A nanobody against ATP synthase subunit F

The target was ATP synthase subunit F from Thermoproteota: MAARRVVVVADTYTVYAFRLLGVEGYSVNSPREAARVVESLIPREDVGLVLLSAEYFDEAREAVDRFRRARSDAVIARLPTVREPGRPMDVQRELLRALGMG

The starting binder was a 123-residue nanobody: QVQLQESGGGLVQAGGSLRLSCAASGQTSSINSMGWFRQAPGKEREFVALISLSSGKTYYADSVQGRFTISRDNAETTVYLQMNSLKPEDTAVYYCAAFVILRGLLVGLTFYWGQGTQVTVSS

Predicted structure:
Amino acid sequence: MAARRVVVVADTYTVYAFRLLGVEGYSVNSPREAARVVESLIPREDVGLVLLSAEYFDEAREAVDRFRRARSDAVIARLPTVREPGRPMDVQRELLRALGMG
Amino acid sequence: QVQLQESGGGLVQAGGSLRLSCAASGQTSSINSMGWFRQAPGKEREFVALISLSSGKTYYADSVQGRFTISRDNAETTVYLQMNSLKPEDTAVYYCAAFVILRGLLVGLTFYWGQGTQVTVSS
């Protein structure tokens, strides 16, 4: 069995929080950027789970749908907004919440 | 490397119950959480349930909440999915997944799929 990677596509703060825990991330500032990154992940056969910030998910729906059609072996899920000033991010909890929202 | 082996799939009548098992082998001490995804023909693979191996906390998709229960064997790296009140829409191949957090490496969070076990719920 081949190991699969988890990738986060979100705002810079969220990406940096995930990167501190060893999760590959792509910082985006708009739904258009998010869509481009999601589409660029389609040929990444080592990627098995994409966490896309919920704030971009609906507006990037076309790219999400293309990813899903092209990658039936993978999952793309909403990552709930996690900006809580003064609290450290719990990456494991947010991963599990994103999976439960999919 | 981690290997996952699912078992327990089969044919069951609507309203019935079925229990899936997933045994992990290989480098199992690195596994952070384990769970189940499913994929019906022509549909995307979707999350079903997950359990943290460190805390025992469980998570469920809305579509199975209250009907399915994930649990683990404390002595071995094996998880179970108890599926009650089964419906025809639960028909799918069920895949076990294991999530591993790699530290100090270029590689981020990784996970493994099993080969899948077929669950068919007839009406």
């Amino acid at each position: 069995m081949a190991a699969r990677r988890v990738v986060v596509v979100a705002d810079t703060y969220t990406v940096y929080a995930f990167r501190l825990l060893g999760v590959e991330g792509y910082s985006v500032n708009s739904p258009r950027e998010a869509a481009r990154v999601v589409e660029s992940l389609i040929p990444r056969e080592d990627v098995g789970l994409v966490l896309l910030s919920a704030e971009y998910f609906d507006e990037a729906r076309e790219a999400v749908d293309r990813f899903r059609r092209a990658r039936s072996d993978a999952v793309i899920a909403r990552l709930p907004t996690v900006r809580e000033p003064g609290r450290p991010m719990d990456v494991q909890r947010e991963l599990l919440r994103a999976l439960g929202m999919g | 490397q981690v290997q996952l082996q699912e078992s327990g799939g089969g044919l069951v009548q609507a309203g019935g119950s079925l229990r899936l098992s997933c045994a992990a082998s290989g480098q199992t001490s690195s596994i952070n959480s384990m769970g189940w995804f499913r994929q019906a023909p022509g549909k995307e693979r979707e999350f079903v349930a997950l359990i943290s191996l460190s805390s025992g906390k469980t998570y469920y998709a809305d579509s199975v909440q209250g009907r399915f229960t994930i649990s683990r064997d404390n002595a071995e790296t094996t998880v179970y999915l108890q599926m009650n009140s089964l419906k025809p829409e639960d028909t799918a191949v069920y895949y076990c997944a294991a999530f591993v957090i790699l530290r100090g490496l270029l590689v981020g969070l990784t996970f493994y799929w099993g080969q899948g076990t077929q669950v068919t719920v007839s009406s």

Residues were numbered sequentially along each chain, not by an antibody scheme. All structures and binding outcomes were computed, not measured.

The site combined a helix and neighbouring strands. The target's helical Leu95, Leu96 and Leu99 formed a nonpolar surface for the binder's CDR2, CDR3 and framework, while CDR3 also made backbone hydrogen bonds to target Arg4 and Gly22. Each candidate was built on the best design so far, the current lead, and all replacements were in the binder.

According to the prediction, p.Leu50Gly, p.Ser52Val and p.Val107Ile made the binder worse at holding the target. They removed the leucine that lay against target Leu96 and the hydroxyl bonded to target Gln92, and enlarged a marginal contact residue. No reliable pose emerged to separate these effects.

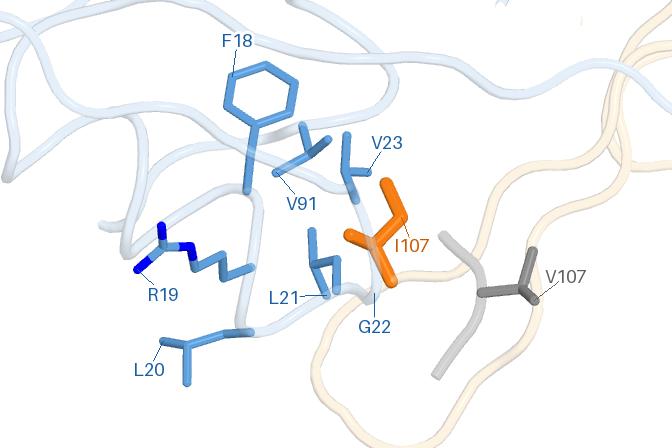
The p.Val107Ile replacement laid onto the lead's pose near target Leu21 and Gly22, with the old side chain gray, the new one orange and target residues blue. Here and below, any dashes link polar atoms that lie close in one sampled model; the description keeps to bonds found in a majority of the models.

The candidate carrying p.Ser52Asp, p.Leu109His and p.Phe111Tyr was predicted to underperform the current lead. Binder Leu109 had touched target Val6 and Leu95, and Phe111 a patch including target Val6 and Leu49. Added polarity may have suited these greasy surfaces poorly, but the new contacts were uncertain.

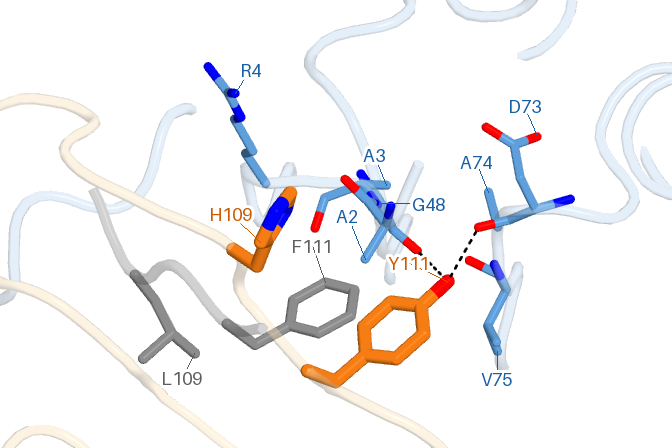
The p.Phe111Tyr and p.Leu109His replacements with target Arg4, Gly48 and Val75.

On its own, p.Tyr112Arg weakened the modelled interaction. The tyrosine ring had covered target Ala2 and Ala3, whose methyl groups offer little to a flexible, charged side chain. That mismatch was a plausible cause, although the candidate could not be placed reliably.

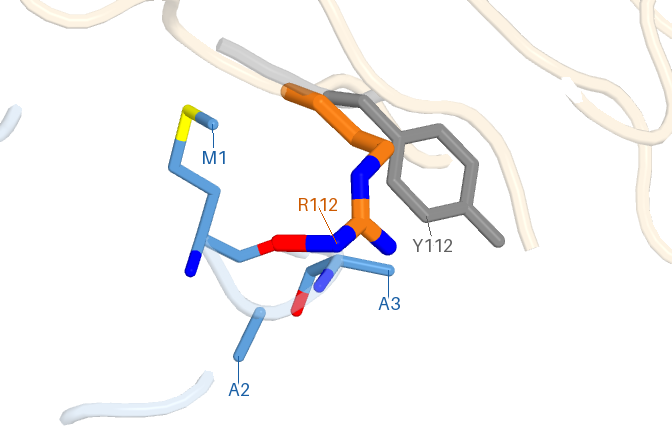
The p.Tyr112Arg replacement beside target Met1, Ala2 and Ala3.

Assessed with p.Arg103Phe, p.Gly108Ser and p.Thr110Ile, the binder fell below the current lead in predicted binding. Binder Arg103 had lacked a steady partner, Gly108 had bonded to the backbone of target Gly22, and Thr110 had leaned on target Arg4. Without a dependable pose, the cause remained open.

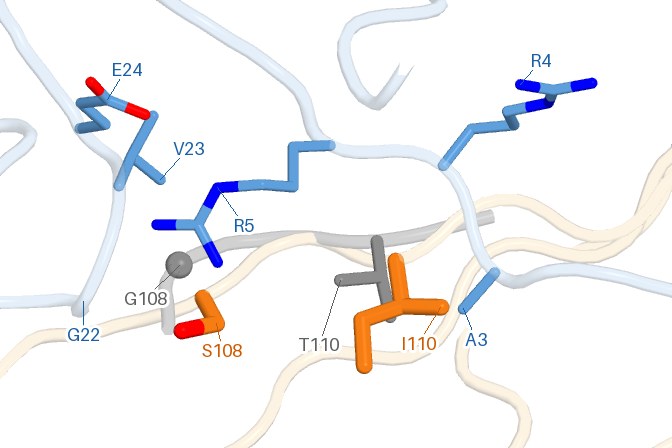
The p.Gly108Ser and p.Thr110Ile replacements laid onto the lead's pose near target Arg4 and Gly22.

Predicted binding after p.Tyr59Phe, p.Gly108Tyr and p.Tyr112Leu was worse than that of the current lead. The original tyrosines had met target Leu96 and the target's Ala2 and Ala3, respectively. Bulk at position 108 or loss of the ring at 112 might have mattered, but the arrangement was unresolved.

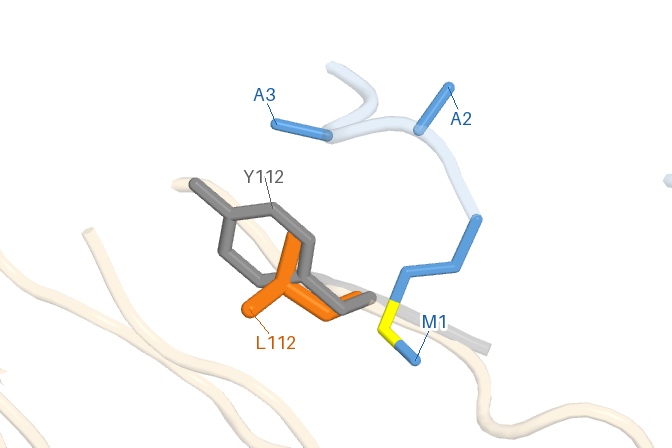
The p.Tyr112Leu replacement beside target Met1, Ala2 and Ala3.

According to the prediction, p.Thr110Tyr made the binder no better or worse at holding the target. Threonine had touched target Arg4, whereas tyrosine also reached Ala3 and hydrogen-bonded to Arg5. Binder Leu109 gained target Val23, while binder Phe111 lost target Val6. The added contacts brought no net benefit, and the replacement was not kept.

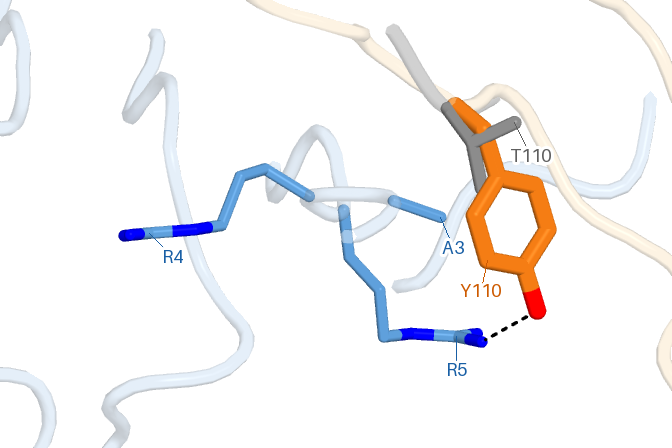
The p.Thr110Tyr replacement with target Ala3, Arg4 and Arg5.

The candidate carrying p.Leu50Gly alone matched the current lead in predicted binding. Glycine largely gave up target Leu96, but binder Ser33 met that residue, and binder Tyr59 and Leu109 gained target Arg97 and Val23, perhaps compensating. This replacement alone therefore did not explain the first candidate's decline. The starting design remained the lead.

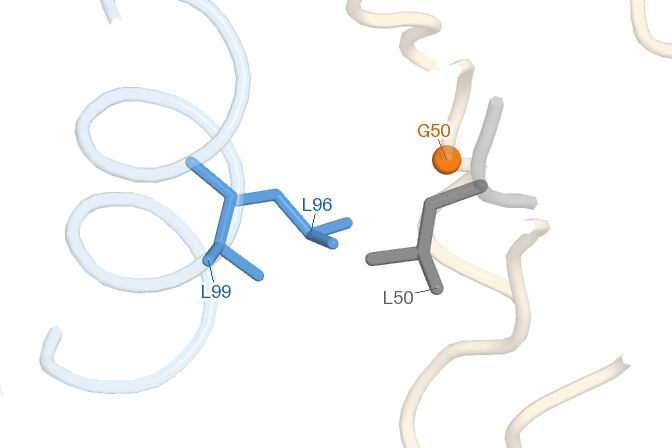
The p.Leu50Gly replacement with target Leu96 and Leu99.

Together, p.Leu105Pro, p.Val107Pro and p.Phe111Leu strengthened the modelled interaction. Binder Leu111 kept the backbone bond to target Arg4 but relinquished target Val6 and Leu49, the latter now reached by binder Phe99. Binder Leu109 gained target Val23, although binder Trp113 lost its bond to target Asp73. The prolines made little contact and may have stiffened the loop. No replacement could be credited separately, and all three were carried forward.

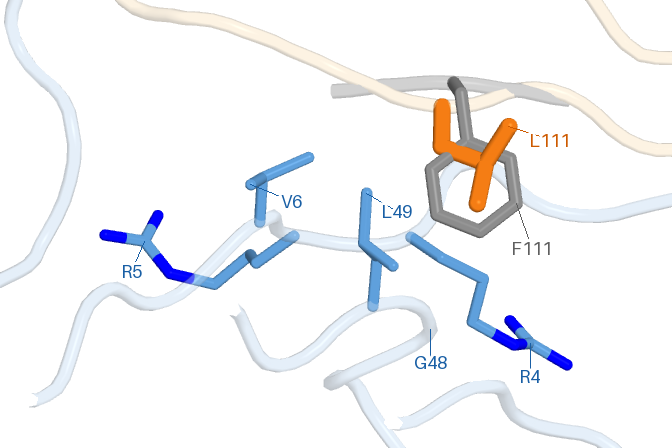
The p.Phe111Leu replacement with target Arg4, Val6, Gly48 and Leu49.

Assessed with p.Gly108Tyr, the binder was predicted to underperform the new lead. The glycine had only grazed target Leu21 and Gly22. A large ring may have crowded that approach, though no trustworthy pose confirmed it.

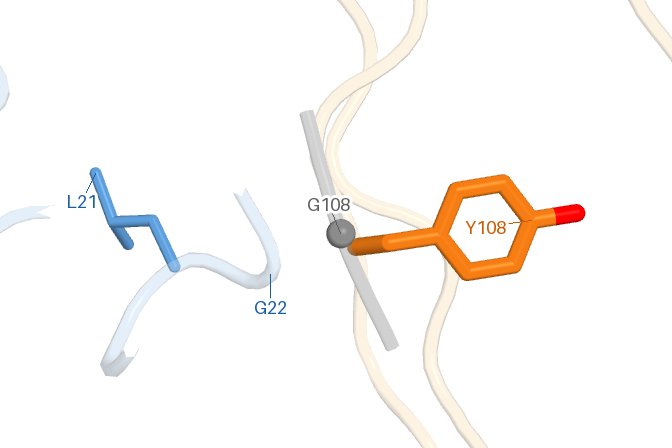
The p.Gly108Tyr replacement beside target Leu21 and Gly22.

Computed binding after p.Ser52Leu, p.Tyr59Arg and p.Phe99Leu was worse than that of the current lead. Binder Ser52 had made only glancing contact, but Tyr59 had covered target Leu96, and Phe99 had bridged target Val6, Leu49, Leu95 and Leu99. Losing both rings probably cost nonpolar packing, although the new geometry was uncertain.

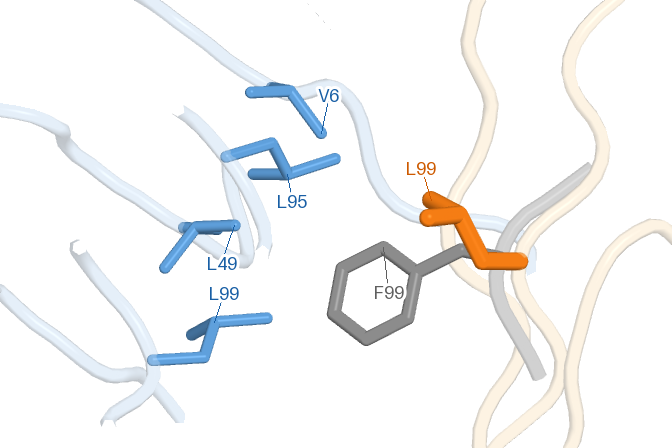
The p.Phe99Leu replacement among target Val6, Leu49, Leu95 and Leu99.

According to the prediction, p.Phe99Val made the binder far worse at holding the target. No convincing complex emerged. Valine is nonpolar but probably too short to span the target's strands and helix as phenylalanine had, suggesting that size and shape mattered here.

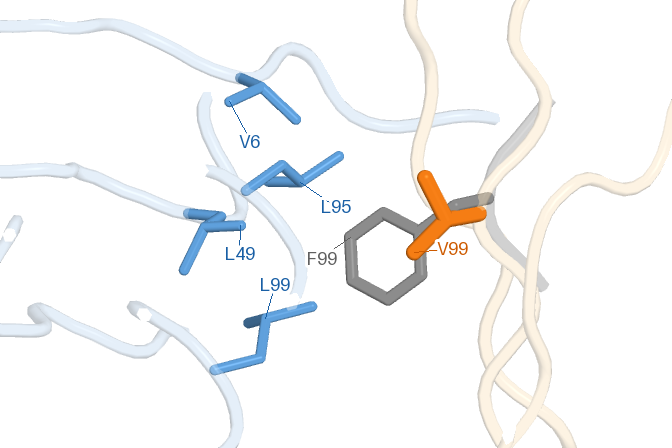
The p.Phe99Val replacement among target Val6, Leu49, Leu95 and Leu99.

The candidate carrying p.Phe99Arg, p.Thr110Asn and p.Tyr112Leu fell far below the current lead in predicted binding. It altered both residues resting on target Ala3 and put a charge where phenylalanine had met the hydrophobic cluster. Burying charge is costly, a possible explanation in the absence of a settled pose.

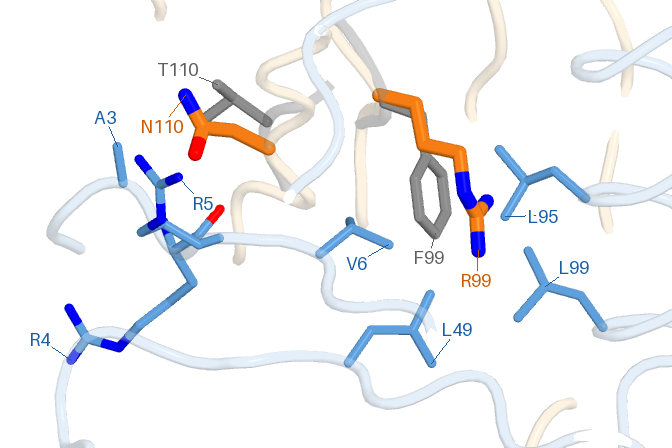
The p.Phe99Arg and p.Thr110Asn replacements laid onto the lead's pose near target Ala3, Val6, Leu49 and Leu95.

By itself, p.Gly108Ser strengthened the modelled interaction and entered the lead. Serine, like glycine, only brushed target Leu21 and Gly22, but binder Pro107 now settled against that leucine, while binder Asn32 lost target Gln92. A small adjustment of the loop may have been responsible. The same replacement had appeared in a losing candidate, with different companions and on an earlier lead.

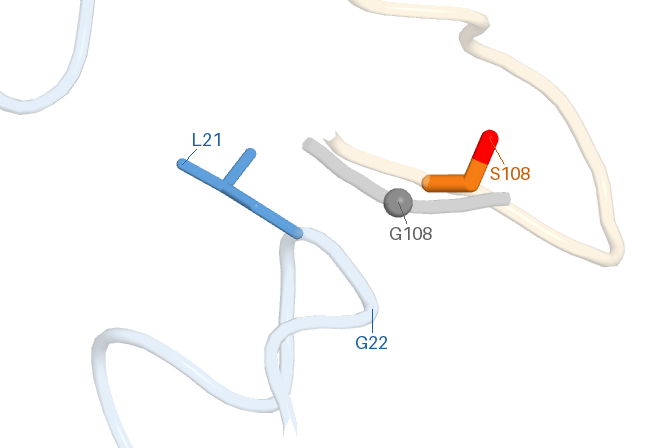
The p.Gly108Ser replacement beside target Leu21 and Gly22.

Assessed with p.Asn32Ser, p.Leu50Met and p.Leu102Arg, the binder far outperformed the current lead in predicted binding. Binder Ser32 bonded through its backbone to target Gln92, where asparagine had lacked steady contact. Binder Leu50 had merely skimmed target Leu99, whereas the flexible methionine lay against target Leu96, as did binder Ser33. Binder Arg102, like its predecessor, had no steady partner. Framework Gln39 and Arg45 gained hydrogen bonds to target Ser72, while Trp113 lost target Val75. The gain may have reflected a broad reseating, and all three replacements were retained.

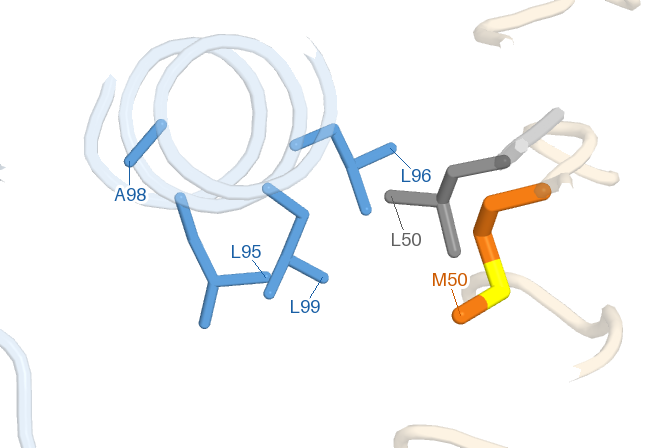
The p.Leu50Met replacement with target Leu95, Leu96 and Leu99.

Predicted binding after p.Pro107Ala, p.Leu109Ile and p.Leu111Ile was far worse than that of the current lead. The proline had rested on target Leu21, and the two leucines had combined packing with backbone bonds to target Leu21 and Arg4. Branching nearer the backbone, or a looser loop, could have disturbed this fit, but the new contacts could not be established.

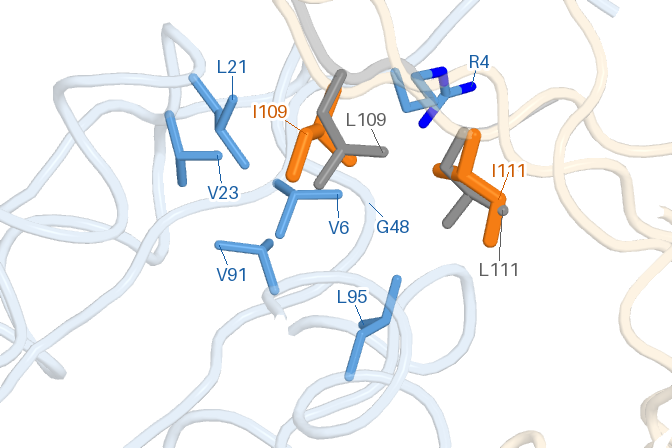
The p.Leu109Ile and p.Leu111Ile replacements with target Arg4, Val6, Leu21 and Val23.

According to the prediction, p.Ser52Thr, p.Leu111Asp and p.Tyr112Phe made the binder far worse at holding the target. The changes at binder position 52, a marginal contact, and 112, against target Ala3, were conservative. Aspartate in place of the leucine against target Gly48 seemed the likelier liability, though no reliable pose was obtained.

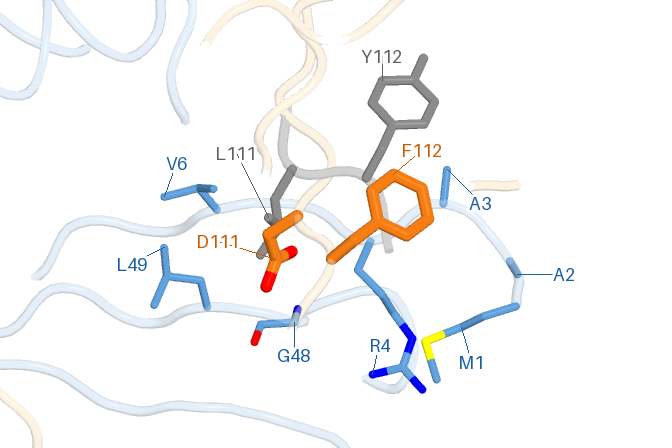
The p.Leu111Asp and p.Tyr112Phe replacements with target Ala3, Arg4 and Gly48.

The candidate carrying p.Ser33Arg, p.Arg103Lys and p.Ser108Asp was predicted to underperform the current lead by a wide margin. Binder Ser33 had touched target Leu96, and Ser108 had shared a backbone bond with target Leu21, which binder Arg103 only grazed. Larger, charged groups may have fitted poorly at the serine positions, but their placement was uncertain.

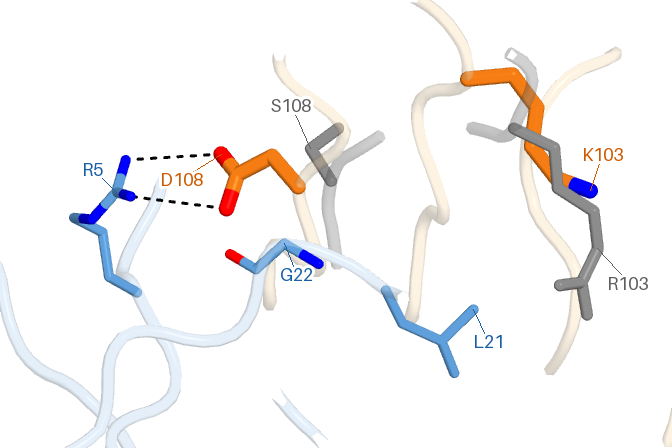
The p.Ser108Asp and p.Arg103Lys replacements near target Arg5, Leu21 and Gly22.

In combination, p.Tyr59Arg, p.Leu109Glu and p.Leu111Met greatly weakened the modelled interaction. Binder Tyr59 had covered target Leu96 and Arg97, Leu109 had nestled among target Val6, Val23 and Leu95, and Leu111 had met target Gly48. The complex was unresolved, but a buried carboxylate or repulsion between arginines could have contributed.

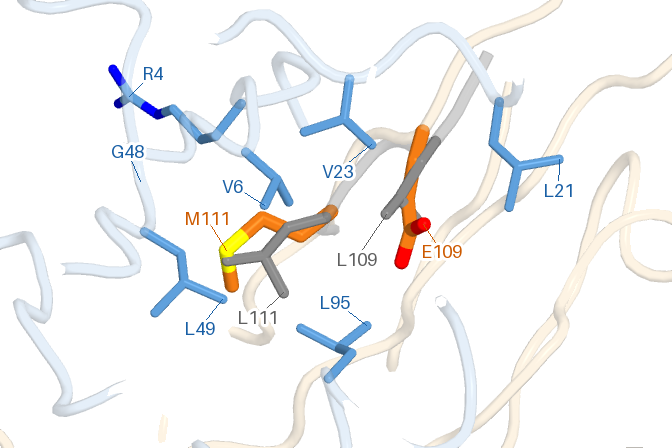
The p.Leu109Glu and p.Leu111Met replacements with target Val6, Val23, Gly48 and Leu95.

Assessed with p.Ser32Gly, p.Ser33Asp and p.Leu111Arg, the binder fell far short of the current lead in predicted binding. Glycine may have loosened the backbone bonded to target Gln92, while charges replaced the neutral groups against target Leu96 and Gly48. No dependable structure distinguished these explanations.

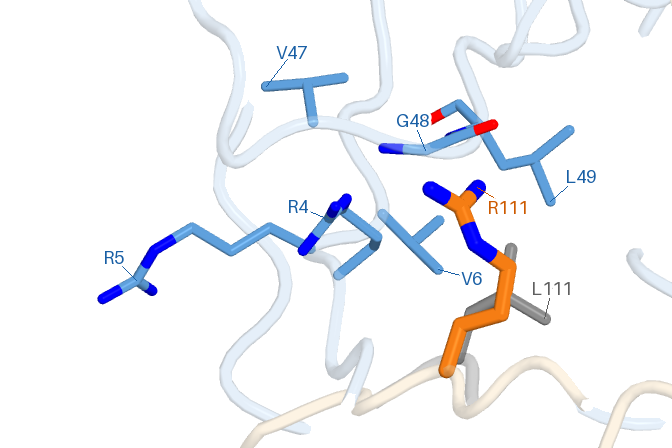
The p.Leu111Arg replacement laid onto the lead's pose near target Arg4, Val6 and Gly48.

The best design carried p.Asn32Ser, p.Leu50Met, p.Leu102Arg, p.Leu105Pro, p.Val107Pro, p.Gly108Ser and p.Phe111Leu. Its interface was confidently modelled, and its predicted binding was far better than at the start.

Its sequence was: QVQLQESGGGLVQAGGSLRLSCAASGQTSSISSMGWFRQAPGKEREFVAMISLSSGKTYYADSVQGRFTISRDNAETTVYLQMNSLKPEDTAVYYCAAFVIRRGPLPSLTLYWGQGTQVTVSS

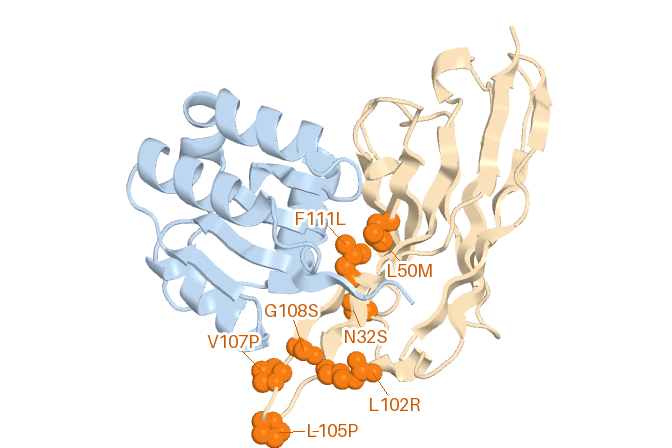
The final complex, with the target pale blue, the binder pale orange and side chains that differ from the start as orange spheres.

Against this target, the predictions favored a nonpolar core bordered by backbone hydrogen bonds. Binder Phe99 supplied a large ring across target Val6, Leu49, Leu95 and Leu99. Leucines at binder positions 109 and 111 joined packing to backbone pairing with target Leu21 and Arg4, and tyrosine at 112 covered target Ala3. Binder Ser33, Met50 and Tyr59 surrounded target Leu96, while framework Phe37 and Phe47 met target Leu99. At binder position 108, a small serine was preferred to glycine, and tyrosine was disfavored.

The predictions argued most directly against that added bulk, against shrinking binder Phe99 to valine, and against arginine at 112. Charges at binder positions 33, 59, 99, 108, 109 and 111 also accompanied weaker predicted binding, though only in combinations that left their separate effects unknown.